# Nanobody replacements at a helical face of a NIPSNAP domain-containing protein

The binder, a 118-residue nanobody, covers the exposed side of a helix on its target, a NIPSNAP domain-containing protein, and reaches across to a neighboring strand. The helix is acidic at one end, and alanines and a glycine leave much of its face flat and its backbone accessible.

Target sequence: MPSQLRIYTINRGRLDDFVAAWRAGVSPLRQQFGFRVAGAWVIRERNQFVWILSYDGPQAWEAADAAYYGSPQRAALNPDPAQWIAQINHWFLEPVLFPQT

Starting binder sequence: EVQLVESGGGLVQPGGSLTLSCAASGFTISSYFMAWYRQAPGKKRELVAGVSIGGTPLLMDSVKGRFTISRDNAKNSVYLQMNSLRAEDTAVYYCAAIELDEAGKSYWGQGTLVTVSS

Predicted starting complex, target first:
């Protein structure tokens, strides 16, 4: 199951606004498009939002991501938290800890 | 000036074929996921097909087996071959270049109308 770590540096003074808009809009809409939010955190001393997005649906990651970003629902988010993102870093993750079967 | 320009739309009979073209200017498509979306009257815009940076085509179930997508980075262009067209394929088709990481960075064309009618 592909998982991507995302670290957003947020415009100064906007971190709480970002979190509220992300929680109300981005998180539930990602889940409607077949993604799973595996976790989300803030690093307040760095003004950063950190989250892990996973996808376990039948499509390739890129198709699911394009369906999300190209959707009218994504365009209609108000407020759109992306307006407050100063920098994005992201990486796909390899699991290190495996569950026993 | 960043621009995506679609062409090749038109009126076609059911079962017919069309090729849509999308030419980019003002940026290079080589680092973008390229996609076609469509919007029928009264409906939400939907993804139809995409092609990864590496050239891997991705087709939605509604068009799989009937449509193909390709990119030509040297010509800065993307193509959608539409075969076995049906009335439900009638829509305005939009070309898009999408940076799939975040911030919603994308470029969109103005659209080209495809009408499938007897």

All structures and binding outcomes here are computed predictions, not measurements. Numbering runs sequentially along each chain and follows no antibody scheme. Each step makes replacements in the parent, the best binder so far.

At the start, binder Phe33 (CDR1), Leu58 (CDR2) and Leu100 (CDR3) surround target Glu62, while framework Leu47 lies over the helix's alanines. Binder Tyr37 and Arg45 hydrogen-bond to the backbone of target Ala66 and Gly70, respectively, and binder Asp101 reaches target His90.

## Step 1: Leu100Ile

In this model, Leu100Ile appears to leave the binder far worse at binding the target. The parent's leucine rests against target Glu62 and Asp65, but the variant cannot be placed reliably. Isoleucine is just as hydrophobic and branches closer to the backbone, so shape is the likely problem.

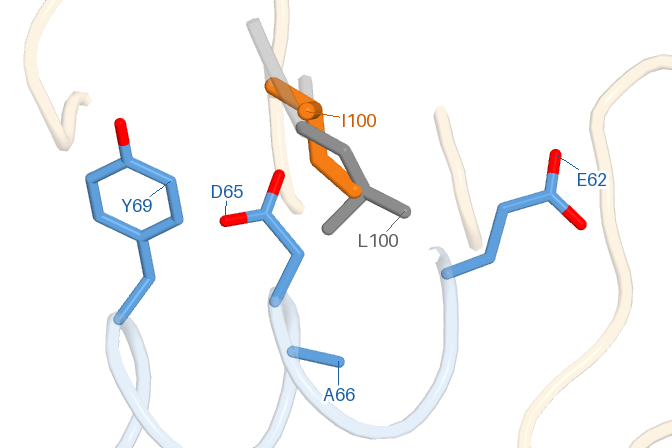
Leu100Ile, with the old side chain in gray, the new one in orange, and target Glu62, Asp65, Ala66 and Tyr69 in blue. Only one of the repeated predictions is pictured each time, with dashes for its possible hydrogen bonds; the text follows the consensus of the predictions, so the two can differ.

## Step 2: Phe33Tyr and Gly104Ala

Phe33Tyr with Gly104Ala probably impairs binding severely. In the parent, Phe33 covers target Glu62 and Ala66, and Gly104 in CDR3 grazes target Tyr69. The variant has no dependable modeled position. A buried hydroxyl or an extra methyl in the loop could each be responsible.

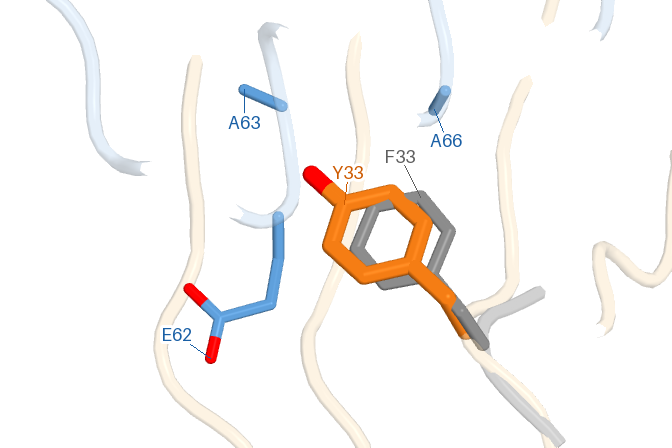
Phe33Tyr beside target Glu62, Ala63 and Ala66.

## Step 3: Phe33Ile

If Phe33Ile were made, binding would probably be badly compromised. The ring that lies on target Glu62 and Ala66 is gone, and no convincing complex emerges. A shorter, branched side chain may be unable to cover this flat patch.

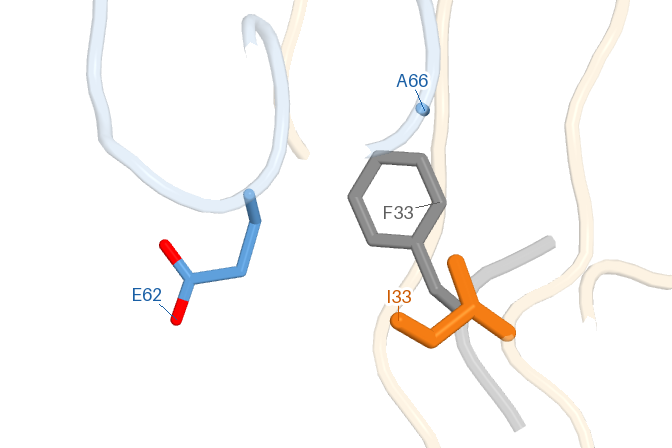
Phe33Ile beside target Glu62 and Ala66.

## Step 4: Leu100Val and Gly104Ala

The variant with Leu100Val and Gly104Ala is predicted to engage the target far less strongly than the parent does. Its placement is uncertain. Valine branches early, like isoleucine, and may fall short of target Glu62 and Asp65, though the added methyl near target Tyr69 could also contribute.

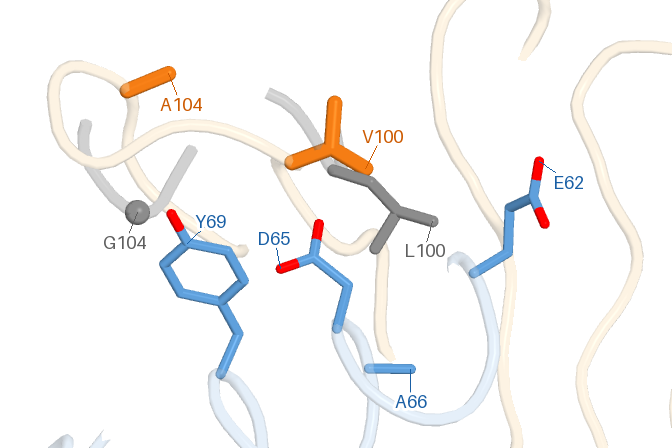
Leu100Val and Gly104Ala with target Glu62, Asp65, Ala66 and Tyr69.

## Step 5: Ser52Asp

In this model, Ser52Asp appears to weaken binding. The parent's serine, in CDR2, only brushes target Glu62. The variant's contacts are unresolved, but repulsion between neighboring carboxylates is a plausible cause.

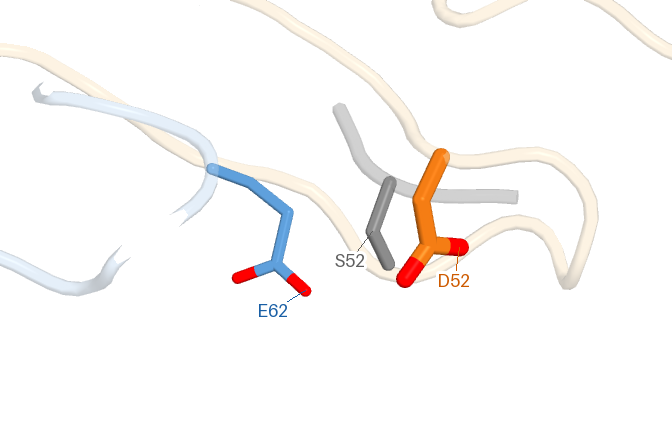
Ser52Asp next to target Glu62.

## Step 6: Asp101Asn and Gly104Leu

Asp101Asn with Gly104Leu probably impairs binding. The parent's Asp101 touches and hydrogen-bonds to target His90, and its Gly104 sits near target Tyr69. One replacement removes a charge and the other adds bulk, and without a trustworthy structure or separate variants, neither can be singled out.

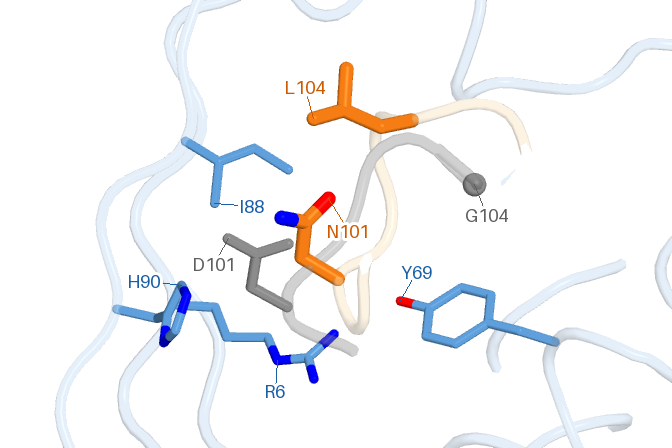
Asp101Asn and Gly104Leu with target Arg6, Tyr69, Ile88 and His90.

## Step 7: Phe33His

If Phe33His were made, binding would probably be greatly compromised. The model cannot settle the variant on the target. Histidine keeps a flat ring but is smaller and more polar, so, taken with Phe33Ile, this suggests that the patch at target Glu62 and Ala66 needs both breadth and hydrophobicity.

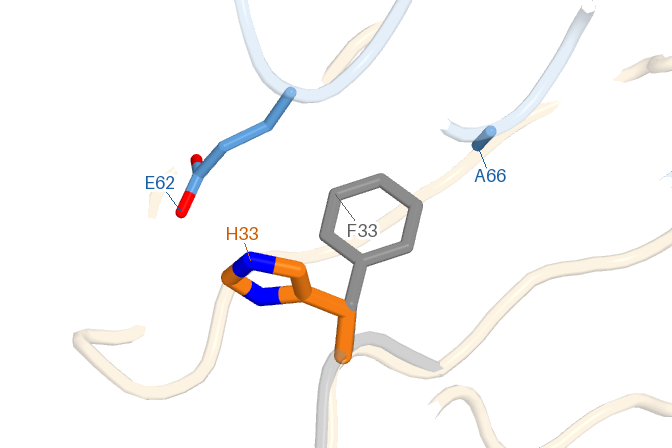
Phe33His, with the variant overlaid on the parent's pose, beside target Glu62 and Ala66.

## Step 8: Leu58Tyr, Asp101Thr and Ala103Met

The variant with Leu58Tyr, Asp101Thr and Ala103Met is predicted to engage the target more strongly than the parent does. Binder Tyr58 keeps leucine's contacts with target Glu62 and Ala63, hydrogen-bonds to that glutamate and reaches target Ala60. In CDR3, Thr101 gives up the bond to target His90, while Met103 lies along target Ile85 through Ile88, where alanine makes little contact.

The binder's unchanged Glu102 also gains a salt bridge to target Arg74, a backbone hydrogen bond to target Tyr69 and packing against target Ile85. Any of these changes could matter, and all three replacements pass into the new parent.

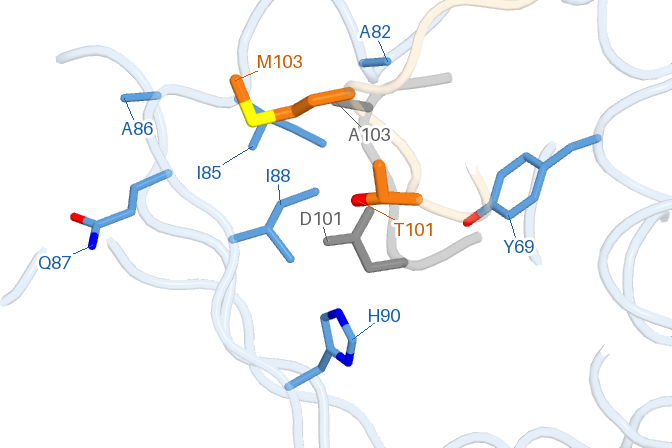
Ala103Met and Asp101Thr with target Tyr69, Ala82, Ile85 through Ile88, and His90.

## Step 9: Tyr58Phe, Ile98Trp and Glu102Trp

In this model, Tyr58Phe, Ile98Trp and Glu102Trp appear to leave the binder far worse at binding. The parent's Glu102 pairs with target Arg6 and Arg74, which tryptophan cannot do through a salt bridge. Binder Phe58 lacks tyrosine's hydroxyl for target Glu62, and Trp98 in CDR3 may crowd the helix that isoleucine only skims. No reliable complex is available to distinguish these explanations.

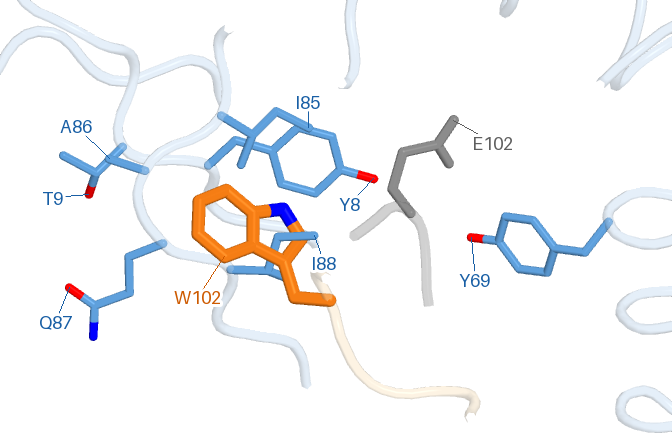
Glu102Trp, with the variant overlaid on the parent's pose, near target Tyr8, Tyr69, Ile85 and Ile88.

## Step 10: Ile98Gln and Glu102Tyr

Ile98Gln with Glu102Tyr probably impairs binding. Binder Gln98 gains a hydrogen bond to the backbone of target Ala66, and Tyr102 nestles among target Tyr8, Val26, Pro81, Ala82 and Ile85. However, the salt bridges to target Arg6 and Arg74 vanish, and binder Met103 slips off target Ala86 and Gln87. The new contacts apparently do not repay these losses.

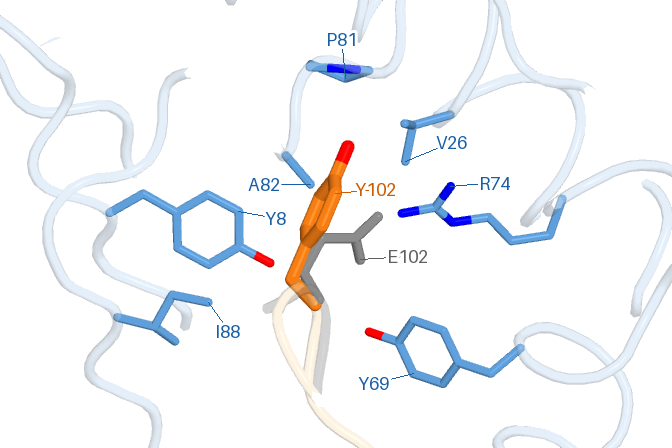
Glu102Tyr among target Tyr8, Val26, Tyr69, Arg74, Pro81, Ala82 and Ile88.

## Step 11: Tyr58Ile and Met103Ala

If Tyr58Ile and Met103Ala were made, binding would probably be improved. Binder Ile58 touches target Glu62 and Ala63 without tyrosine's hydrogen bond, and the restored Ala103 surrenders most of methionine's packing. These local losses do not explain the gain. Binder Leu47 does regain contact with target Ala63 and Ala66, so the framework may seat better. Both replacements are carried forward, alongside Thr101.

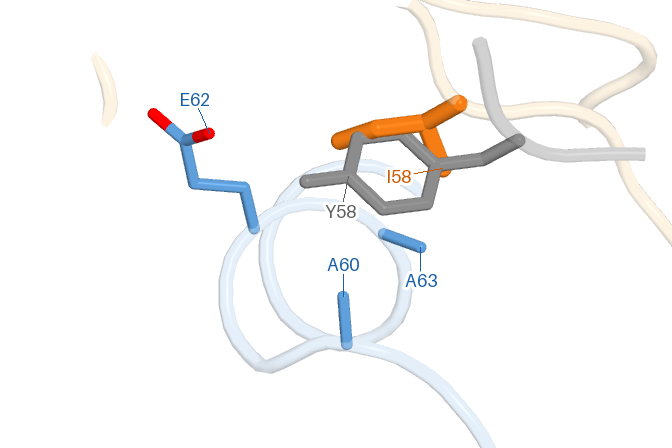
Tyr58Ile beside target Ala60, Glu62 and Ala63.

## Step 12: Ile58His

The Ile58His variant is predicted to engage the target more strongly than the parent does. Histidine stays against target Ala63 and hydrogen-bonds to target Glu62, which isoleucine can only lean on. A compact polar partner seems to suit this acidic spot, and His58 joins the parent.

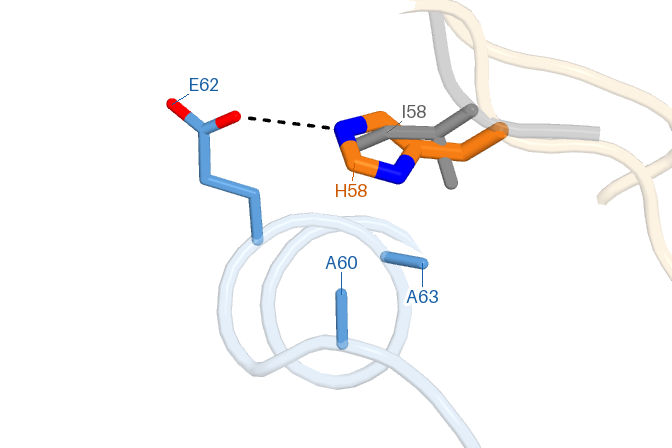
Ile58His beside target Ala60, Glu62 and Ala63.

## Step 13: His58Arg

In this model, His58Arg appears to leave the binder about as good at binding as before. Arginine forms a salt bridge with target Glu62 and shifts its packing from target Ala63 to Ala60. The cost of ordering a long, flexible side chain may offset the charge pairing. The parent keeps histidine.

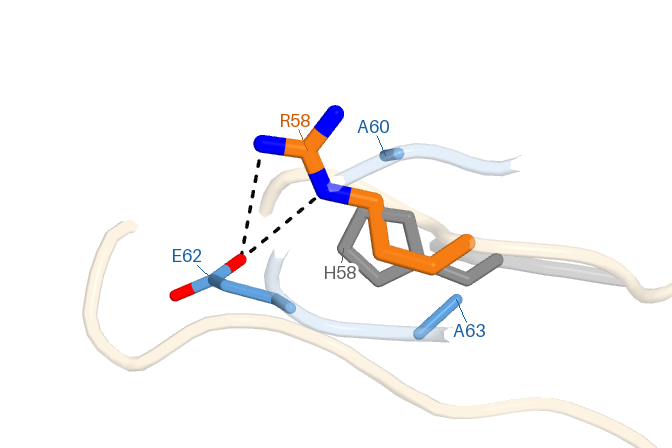
His58Arg beside target Ala60, Glu62 and Ala63.

## Step 14: Gly54Ser, Leu59Tyr and Thr101Ser

Gly54Ser, Leu59Tyr and Thr101Ser together probably impair binding. Neither CDR2 position has a lasting target contact before or after, and binder Ser101 skims target Tyr69 and Ile88 as threonine does. Elsewhere, binder Lys44 loses target Gln73, and binder Leu47 loses target Ala63 and Ala66. This suggests an indirect shift in seating, though its source is unclear.

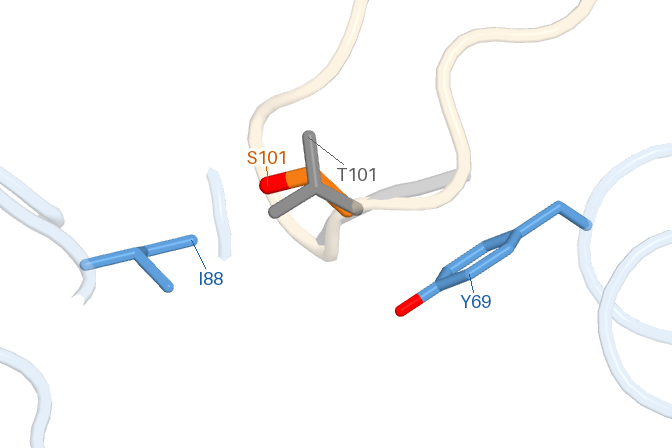
Thr101Ser near target Tyr69 and Ile88.

## Step 15: Leu100Ile, Glu102Val and Ala103Met

If Leu100Ile, Glu102Val and Ala103Met were made, binding would probably be severely compromised. The parent's Leu100 now spans target Glu62, Asp65, Ala66 and Tyr69, and its Glu102 bonds with target Arg6, Arg74, Tyr8 and Tyr69. The variant yields no credible arrangement. Leu100Ile is damaging alone in step 1, and valine cannot sustain the glutamate's polar network; methionine's part is unknown.

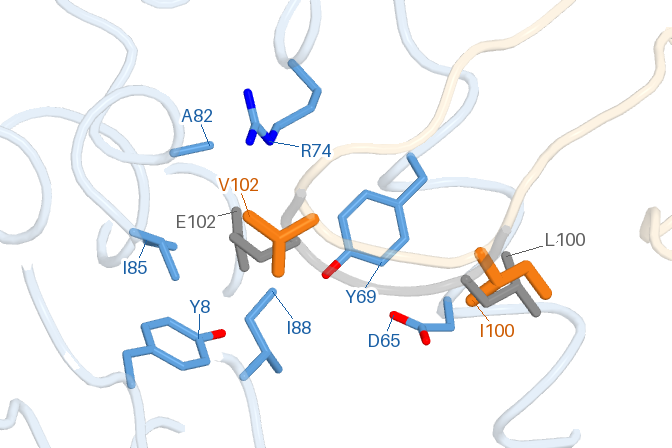
Glu102Val and Leu100Ile with target Tyr8, Asp65, Tyr69, Arg74 and Ile85.

## Step 16: Phe33Thr, Ser52Phe and His58Glu

The variant with Phe33Thr, Ser52Phe and His58Glu is predicted to engage the target far less strongly than the parent does. All three positions border target Glu62 in the parent, and their new contacts cannot be established. Losing the ring at 33, crowding position 52 and facing acid with acid at 58 are all plausible penalties.

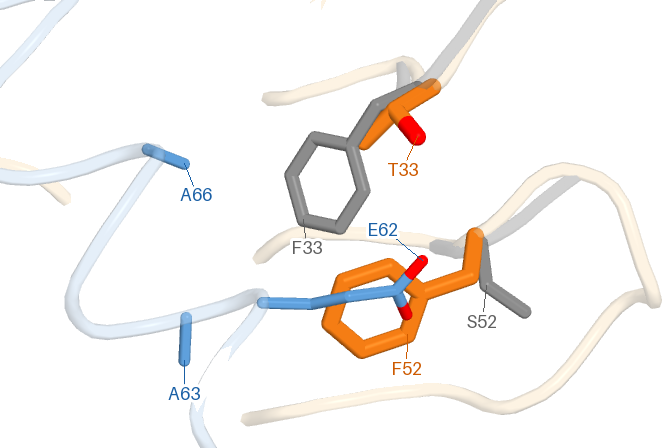
Phe33Thr and Ser52Phe, with the variant overlaid on the parent's pose, beside target Glu62, Ala63 and Ala66.

## Step 17: Leu100Phe and Glu102Tyr

In this model, Leu100Phe and Glu102Tyr appear to weaken binding greatly. Binder Phe100 meets the same helix residues as leucine. Binder Tyr102 lies against target Tyr8, Val26, Ala82, Ile85 and Ile88, but has none of the glutamate's salt bridges or hydrogen bonds. As in step 10, extra packing seems a poor substitute for that network.

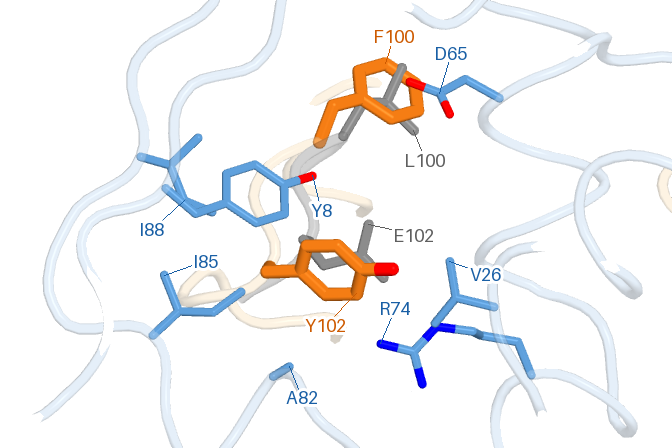
Glu102Tyr and Leu100Phe with target Tyr8, Val26, Asp65, Arg74, Ala82, Ile85 and Ile88.

## Step 18: Phe33Asn, Ser52Arg and Thr101Phe

Phe33Asn, Ser52Arg and Thr101Phe together probably impair binding severely. The variant's position is left in doubt. Losing the ring over target Glu62 and Ala66 could be enough, judging by steps 3 and 7, but the other replacements also put large side chains where small ones make only glancing contact.

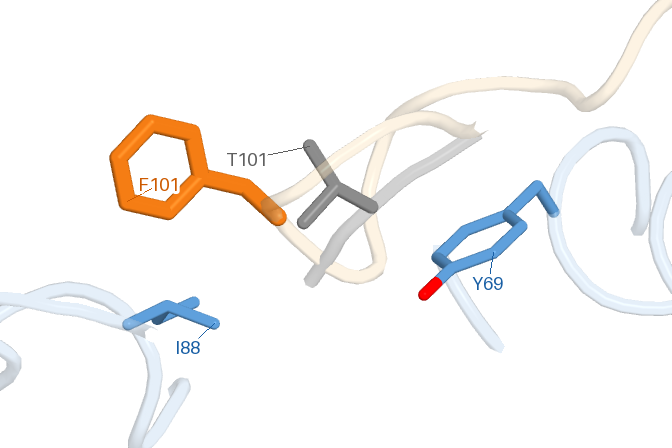
Thr101Phe near target Tyr69 and Ile88.

## Step 19: Leu100Phe

If Leu100Phe were made alone, binding would probably be compromised. The ring still touches target Glu62, Asp65, Ala66 and Tyr69, but binder Lys44 loses target Gln73. Binder Glu102 trades its hydrogen bond to target Tyr8 and contact with target Ile85 for a salt bridge to target Arg30 and packing against target Tyr69. The larger side chain may disturb the surrounding fit. The drop is smaller than in step 17, implying that Glu102Tyr adds its own penalty there.

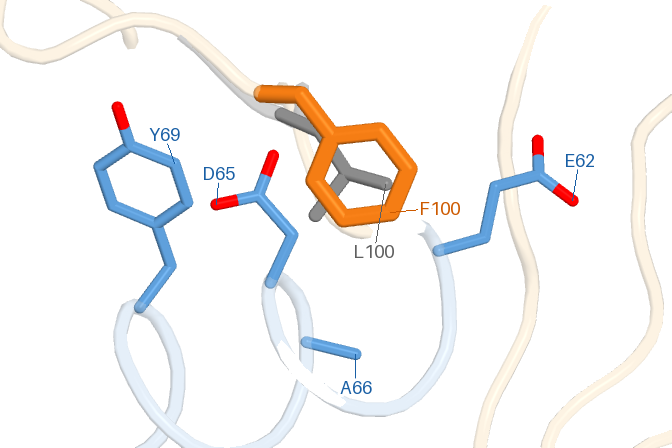
Leu100Phe beside target Glu62, Asp65, Ala66 and Tyr69.

## The design with Leu58His and Asp101Thr

The best design overall comes from step 12. It differs from the start by Leu58His and Asp101Thr, is predicted to bind far better, and has a confidently modeled interface.

Final binder sequence: EVQLVESGGGLVQPGGSLTLSCAASGFTISSYFMAWYRQAPGKKRELVAGVSIGGTPHLMDSVKGRFTISRDNAKNSVYLQMNSLRAEDTAVYYCAAIELTEAGKSYWGQGTLVTVSS

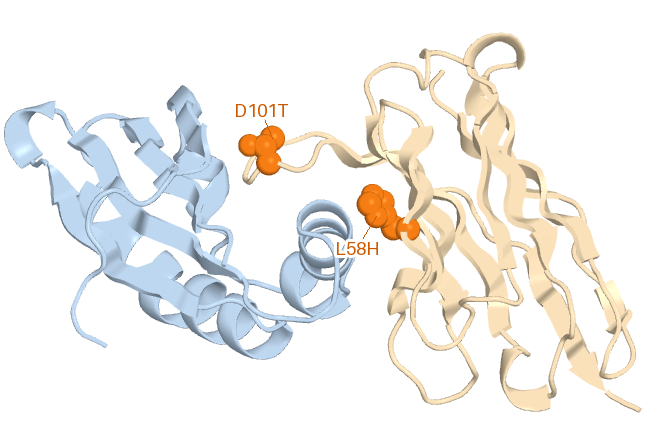
The whole complex, with the target in pale blue, the binder in pale orange, and the Leu58His and Asp101Thr side chains as orange spheres.

## What this target wants from a binder

The predictions favor closely fitted hydrophobic side chains on the helix: phenylalanine at binder position 33 and leucine at 100. The framework completes the cover, with Leu47 on the target's alanines, Tyr37 and Arg45 bonding to its backbone, and Lys44, Met60 and Trp108 adding packing.

They also favor polar partners for the target's charges. Histidine or arginine at binder position 58 serves target Glu62, and glutamate at 102 pairs with target Arg6 and Arg74. Threonine at binder position 101 accompanies that glutamate network, although Asp101Thr is never tested alone, and alanine suffices at 103.

The predictions argue against smaller or more polar side chains at binder position 33, early branching or an aromatic ring at 100, and an acid at 52. Variants that exchange binder Glu102 for a hydrophobic or aromatic residue, or enlarge binder Gly104, also fare poorly, though always in combination with other replacements.